User: How does a binder grip a patch of methionine, leucine and isoleucine when lysines, glutamates and an arginine crowd around it? That is the problem at this site on nucleoside-triphosphatase THEP1 from Picrophilus torridus.

The target is MVKVGITGPVGSIKAEALAKIMEMLANEGKIIEGFLVSEKVEHNKLISYSVMDILSKKKAEFARQDIVSRVKIDKLGVDTRLLEDIVIPSLERAKSEADVIIIDELGKIENTTKNIKNIIEDVLKLDKTIIVTLHKKSRNPVLQEFRSLESVRVFDITPINKNILPFKILKVINGEEESI

The starting 70-residue minibinder is EREERERRERRLARFARGLREFEEMLRQGPKSHHAPYISAFIAYMRKQLAKLPPGHPLRQAFEAFERRRQ

Here is the predicted structure of the unmutated complex.
Amino acid sequence: MVKVGITGPVGSIKAEALAKIMEMLANEGKIIEGFLVSEKVEHNKLISYSVMDILSKKKAEFARQDIVSRVKIDKLGVDTRLLEDIVIPSLERAKSEADVIIIDELGKIENTTKNIKNIIEDVLKLDKTIIVTLHKKSRNPVLQEFRSLESVRVFDITPINKNILPFKILKVINGEEESI
Amino acid sequence: EREERERRERRLARFARGLREFEEMLRQGPKSHHAPYISAFIAYMRKQLAKLPPGHPLRQAFEAFERRRQ
Repeated sequence: MVKVGITGPVGSIKAEALAKIMEMLANEGKIIEGFLVSEKVEHNKLISYSVMDILSKKKAEFARQDIVSRVKIDKLGVDTRLLEDIVIPSLERAKSEADVIIIDELGKIENTTKNIKNIIEDVLKLDKTIIVTLHKKSRNPVLQEFRSLESVRVFDITPINKNILPFKILKVINGEEESI
Repeated sequence: EREERERRERRLARFARGLREFEEMLRQGPKSHHAPYISAFIAYMRKQLAKLPPGHPLRQAFEAFERRRQ
């Protein structure tokens, strides 16, 4: 099974591409599970991070300035229990039930706790279709290992290719893609 | 066999929660963090819930949701 990485600029273009891929896979009848991380920005200032389970829409705002924690992401304190309460069950169900596993985003959360690192590493080793969005300049070991897997294809979404690349990625996922 | 049926029922319960949360997300307006995913969520719910019998409560709830959107 192919594993797909999606890189791209900060903003909505990467999310729109992932959403289009998810819509096409959903229309094929695939069971899609996993989670989506989002940010809240007010007046150009990062306020918080939230995570949401794709199927149940259960969500938690797991990182904020006012959270006192040894664990930080972008200078925001992380409530690791809130994060684990969404991510761990989401990925455990995905391992047993999903046709396609979505991890949005690698590059920030995978080293927050040992449990999150372990479940992500376990999922990335599965013989399943896995789609991850990637923080474009992360150098953590989990991302390095992911990028080194022979079954991994990484695509860079841009304003120029955003309307075409999701269809190419779907073909790769379905084993139909031919390189240029 | 029984374990597989229990997994399907738990998945359906998560769909039911997802539908309620999704309706709330739409009421909160266009600034939802997940606005790009709306069409994907609808497609997913439509495809999976259509596998249920026409009288199934969760399928009927989704069909009612779709009528309210029109």

Model: It has to cover the nonpolar surface while leaving the charges with water or a partner. Every structure and binding effect here is a computer prediction, not a measurement. The binder meets the site with its first two helices and the loop between them. Each mutant is made from, and compared with, the best design so far, called the reference.

User: What do R14I, H34Y and F41G do to the starting binder?

Model: That mutant ranks far worse. In the start, R14 forms salt bridges with target E33 and E97, H34 touches target M52, and F41 lies against target M52 and K57. The mutant cannot be placed reliably, so its contacts are unknown, and no single substitution can be blamed.

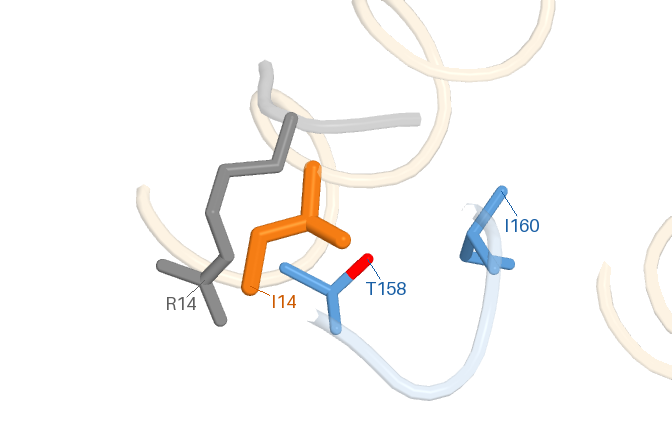
R14I with target T158 and I160; close-ups show the old side chain in gray, the new one in orange and target residues in blue. Dashes in these pictures mark polar contacts in a single prediction; the text goes by what most predictions agree on, which may be fewer bonds.

User: And F15Y, H33A and Y44F?

Model: This ranks better and becomes the reference. Y15 keeps the contact with target L55, while A33 gives up target K40 and only grazes S38. F44 loses the hydrogen bond to the target's I32 backbone but stays against A26, I31 and L55. A plain ring may suit those nonpolar neighbours, though the three substitutions share the credit.

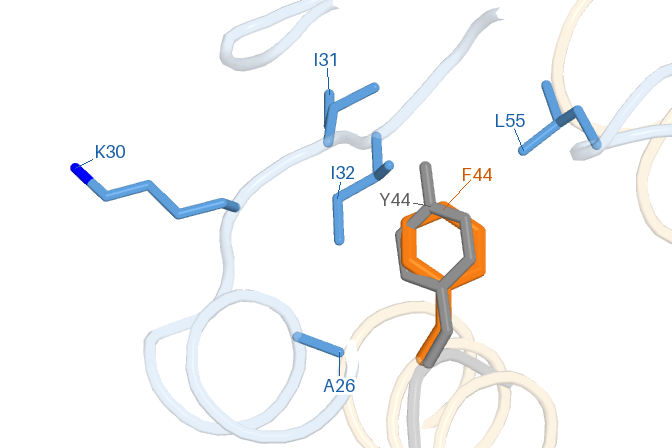
Y44F with target A26, K30, I31, I32 and L55.

User: What about E21D, F22L and F41D?

Model: Together they rank far worse. D21 still meets target K57, while L22 loses a faint contact with it. D41 gains a salt bridge to that lysine but leaves target M52, suggesting that a charge pair is a poor replacement for the ring's packing.

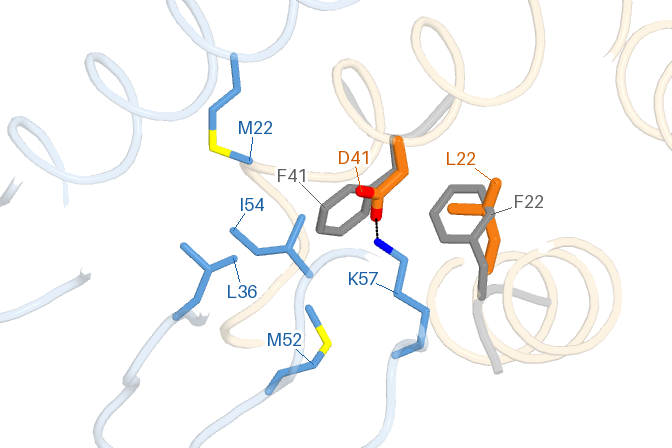
F41D and F22L with target M22, L36, M52, I54 and K57.

User: How do R14A, K47S and Q60R fare?

Model: They rank worse. A14 keeps only target L55, losing S56, R93 and the E97 salt bridge. S47 hydrogen-bonds to the target backbone at A26 instead of N27, and R60, in helix 3, makes no lasting contact. The shortened side chains plausibly cover too little.

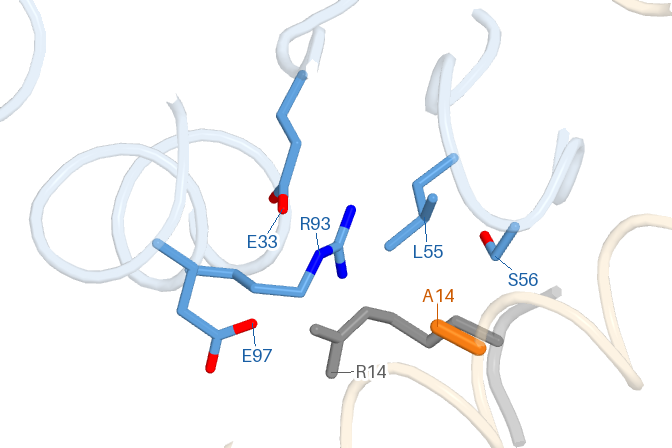
R14A with target E33, L55, S56, R93 and E97.

User: What happens with R14F, S39R and F44M?

Model: The mutant ranks far worse, and the binder shifts. F14 cannot form the salt bridge to target E97, and R39 finds no steady partner. M44 touches target G29 and I31 but leaves A26 and L55, so a flexible chain may fill this spot less well than a ring.

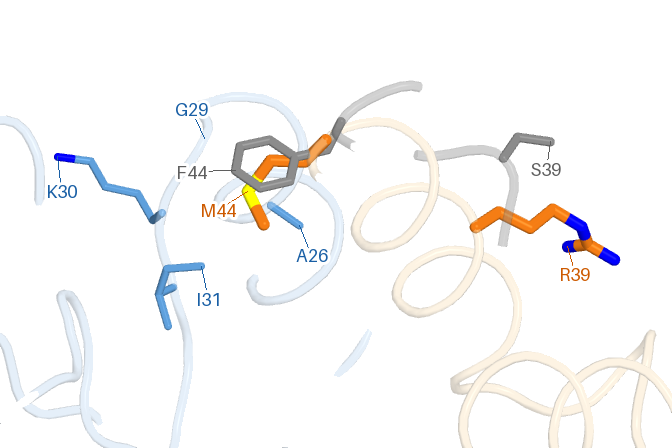
F44M and S39R with target A26, G29, K30 and I31.

User: And F22Q alone?

Model: It ranks far worse, with no dependable placement. F22 only brushes target K57, so its contacts don't explain the drop. Perhaps the ring supports the binder's own fold.

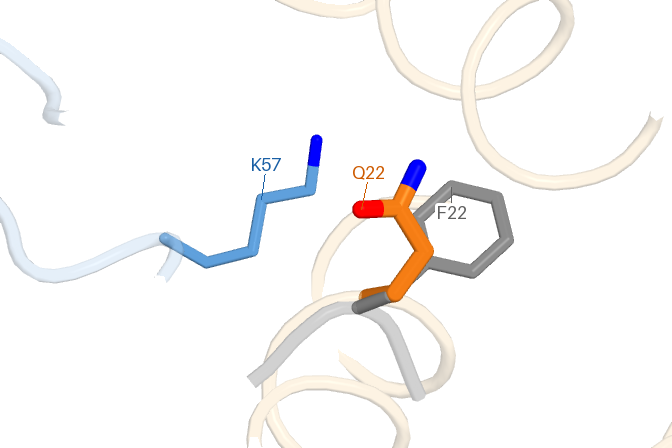
F22Q with target K57.

User: What does G18S do?

Model: It also ranks far worse. G18, in helix 1, comes close enough to target S56 for a hydrogen bond between backbones. The mutant's position is uncertain, but even a small side chain probably obstructs so close an approach.

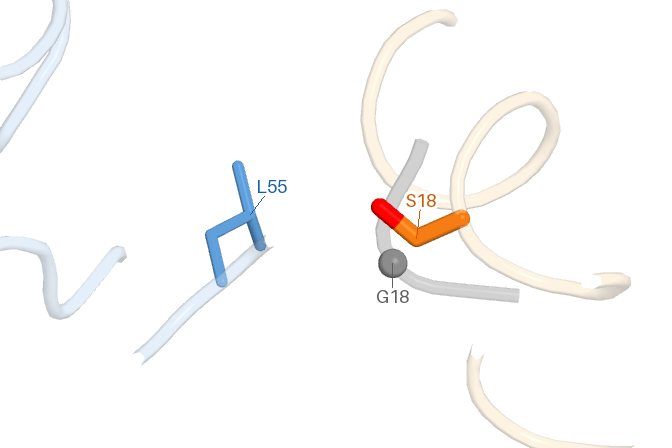
G18S with target L55.

User: How about K47R?

Model: The ranking is about the same, so the reference stays. Arginine keeps the hydrogen bond to the target's N27 backbone and the contact with G29, apparently doing much the same job as lysine.

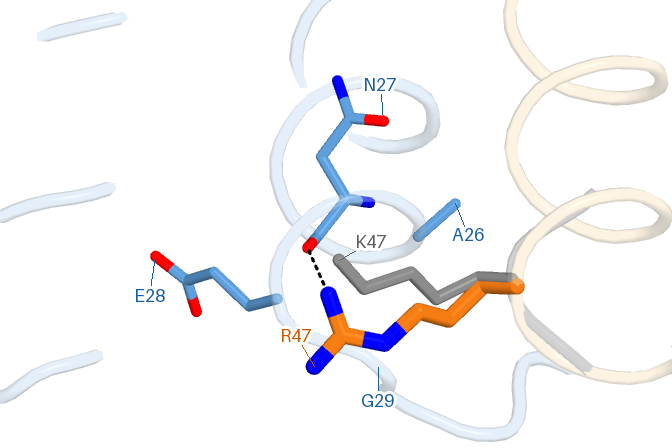
K47R with target A26, N27, E28 and G29.

User: And the charge reversal R17E?

Model: That ranks worse. R17 rests against target S56 and K58, which E17 hardly reaches, and binder R14 loses its salt bridge to target E97. Arginine's reach seems more useful here than an opposite charge near the lysine.

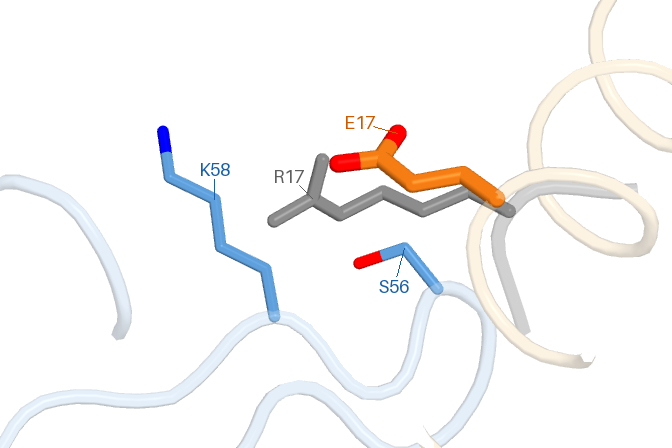
R17E with target S56 and K58.

User: What if R14L, R17E and F41G are combined?

Model: The result ranks far worse, and no clear binding arrangement emerges. R17E is already unfavourable alone, L14 cannot pair with target E97, and G41 has no ring to cover target M52 and K57. Their shares cannot be separated.

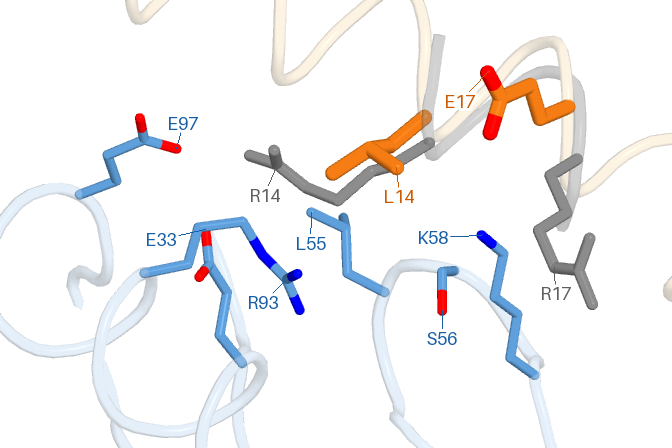
R14L and R17E with target E33, L55, S56, K58, R93 and E97.

User: What about Y15F, K31H and F41S?

Model: This mutant ranks far worse and has no trustworthy placement. Y15F restores the starting residue beside target L55, and binder K31 has no stable contact to lose. Removing the F41 ring from target M52 and K57 is the likeliest cause.

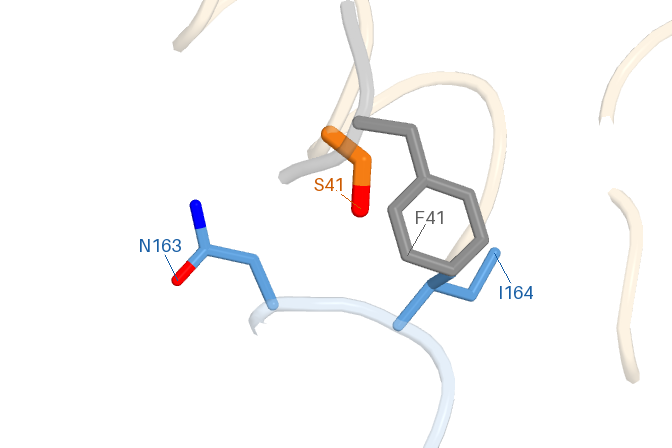
F41S with target N163 and I164.

User: How do E4R, A40V and F44Y compare?

Model: They rank worse. Binder position 4 stays off the interface, V40 adds target A19 to M22 and E23, and Y44 regains the hydrogen bond to the target's I32 backbone. Binder Y37, however, loses target A15. The added bulk may disturb how helix 2 sits.

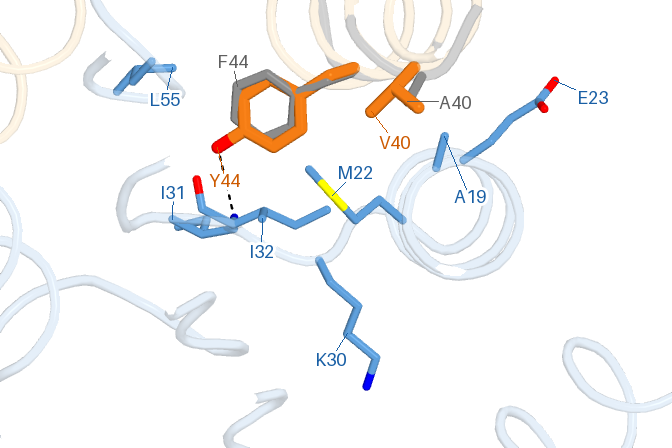
F44Y and A40V with target A19, M22, E23, I31, I32 and L55.

User: And H34F by itself?

Model: It ranks about level and is not kept. H34 touches target L36 and M52, and phenylalanine adds S38, S50 and V51 of the target. Meanwhile binder R17 loses target S56 and K58, which may cancel any gain.

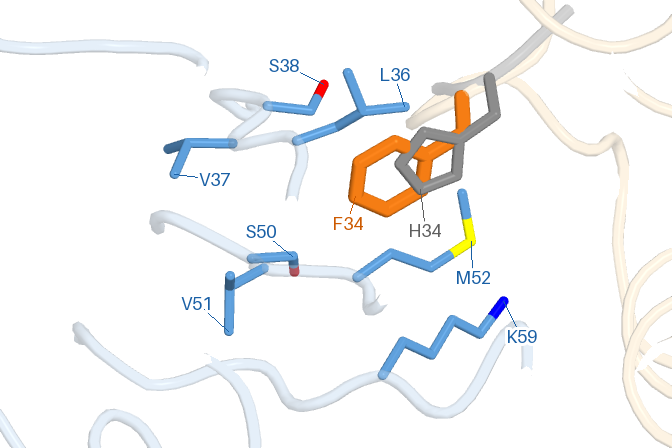
H34F with target L36, S38, S50, V51 and M52.

User: What do M25E, H34F and F41D give?

Model: A mutant that ranks worse. E25 and D41 both leave target M52, forming salt bridges with target K59 and K57 respectively. F34 spreads across the target's strands, M52 included, but apparently cannot make up for the lost packing.

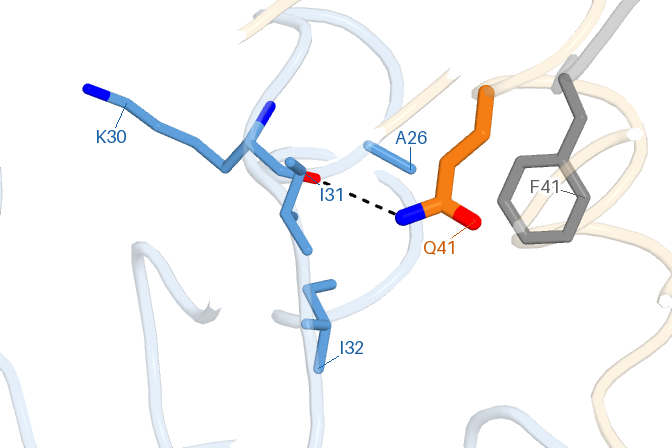
H34F and M25E with target L36, S38, M52 and K59.

User: And F41Q?

Model: On its own it ranks far worse, leaving the binder's position unresolved. This isolates position 41, where a polar amide seems unable to replace the ring against target M52 and K57.

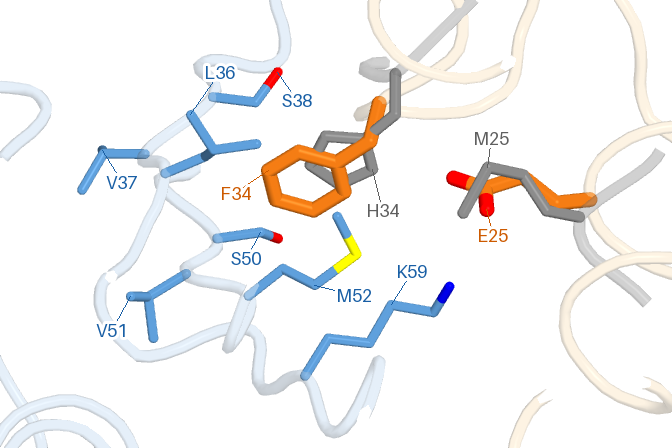
F41Q with target A26, K30, I31 and I32.

User: What about R14I, E21D and H34F?

Model: That combination ranks worse. I14 holds target L55 and S56 but loses R93 and E97, and the shorter D21 falls away from target K57. F34 again makes broad contact with the strands. Since H34F alone is neutral, the helix 1 substitutions are the likelier cost.

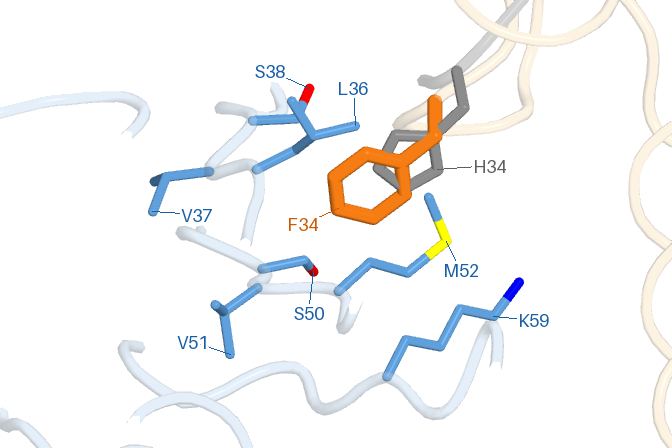
H34F with target L36, V37, S38, S50, V51 and M52.

User: And R14L, H34F and M45L?

Model: This ranks better, and all three carry into the new reference. L14 gives up the salt bridge to target E97 but keeps L55, S56 and R93, without putting a positive charge beside that arginine. F34 covers the strands, while position 45 has no steady target contact before or after. Relieved repulsion is a plausible reason, but L45 could also help within the binder.

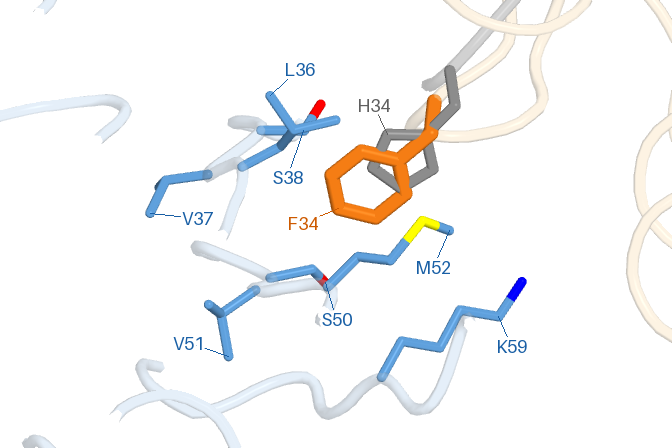
H34F with target L36, V37, S38, S50, V51 and M52.

User: How does K47V fare?

Model: Its rank is essentially unchanged, so K47 remains. Valine still touches target N27, but loses the hydrogen bond to its backbone and the contact with target G29. Those interactions appear to contribute little.

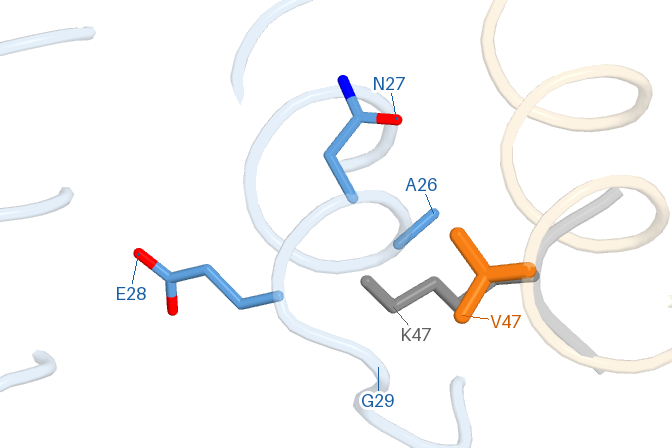
K47V with target A26, N27, E28 and G29.

User: What does F34S do?

Model: It ranks better and becomes the reference. F34 touches target L36, V37, S38, S50, V51 and M52, whereas S34 makes no lasting contact, and binder A33 loses its backbone hydrogen bond to target S38. The contacts don't explain the gain, though a small polar residue may suit the loop itself.

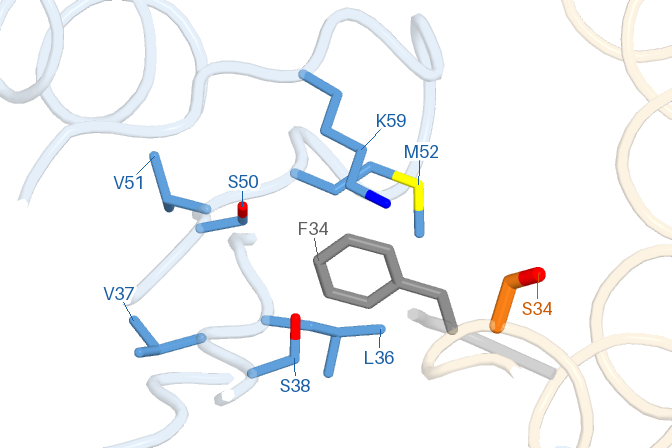
F34S with target L36, V37, S38, S50, V51 and M52.

User: Which design is best overall?

Model: That F34S mutant, which ranks far better than the start and differs from it by R14L, F15Y, H33A, H34S, Y44F and M45L.

Its sequence is EREERERRERRLALYARGLREFEEMLRQGPKSASAPYISAFIAFLRKQLAKLPPGHPLRQAFEAFERRRQ

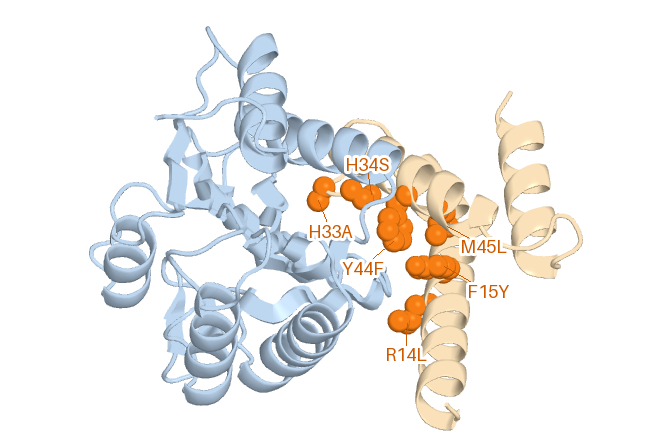
The whole final complex, with the target pale blue, the binder pale orange and side chains that differ from the start as orange spheres.

User: So what does this target want from a binder?

Model: The predictions favour a largely aromatic face on helix 2. F41, against target M52 and K57, has the clearest support, since every mutant replacing it ranks lower, even with a new salt bridge. F44 covers target A26, I31 and L55, though it is only varied alongside other positions. Y37, never varied, and the small A40 lie against the target helix around M22.

On helix 1, they favour glycine at 18, phenylalanine at 22 and arginine at 17, reaching target S56 and K58. Leucine at 14, beside target L55, belongs to the best combination, while mutants with alanine, isoleucine or phenylalanine there rank lower, always with other substitutions present. Binder position 47 tolerates lysine, arginine or valine, and loop position 34 does better with serine than phenylalanine.

For predicted binding, avoid polar or tiny residues at 41, glutamine at 22, serine at 18 and glutamate at 17, and do not assume that more contacts make a better design.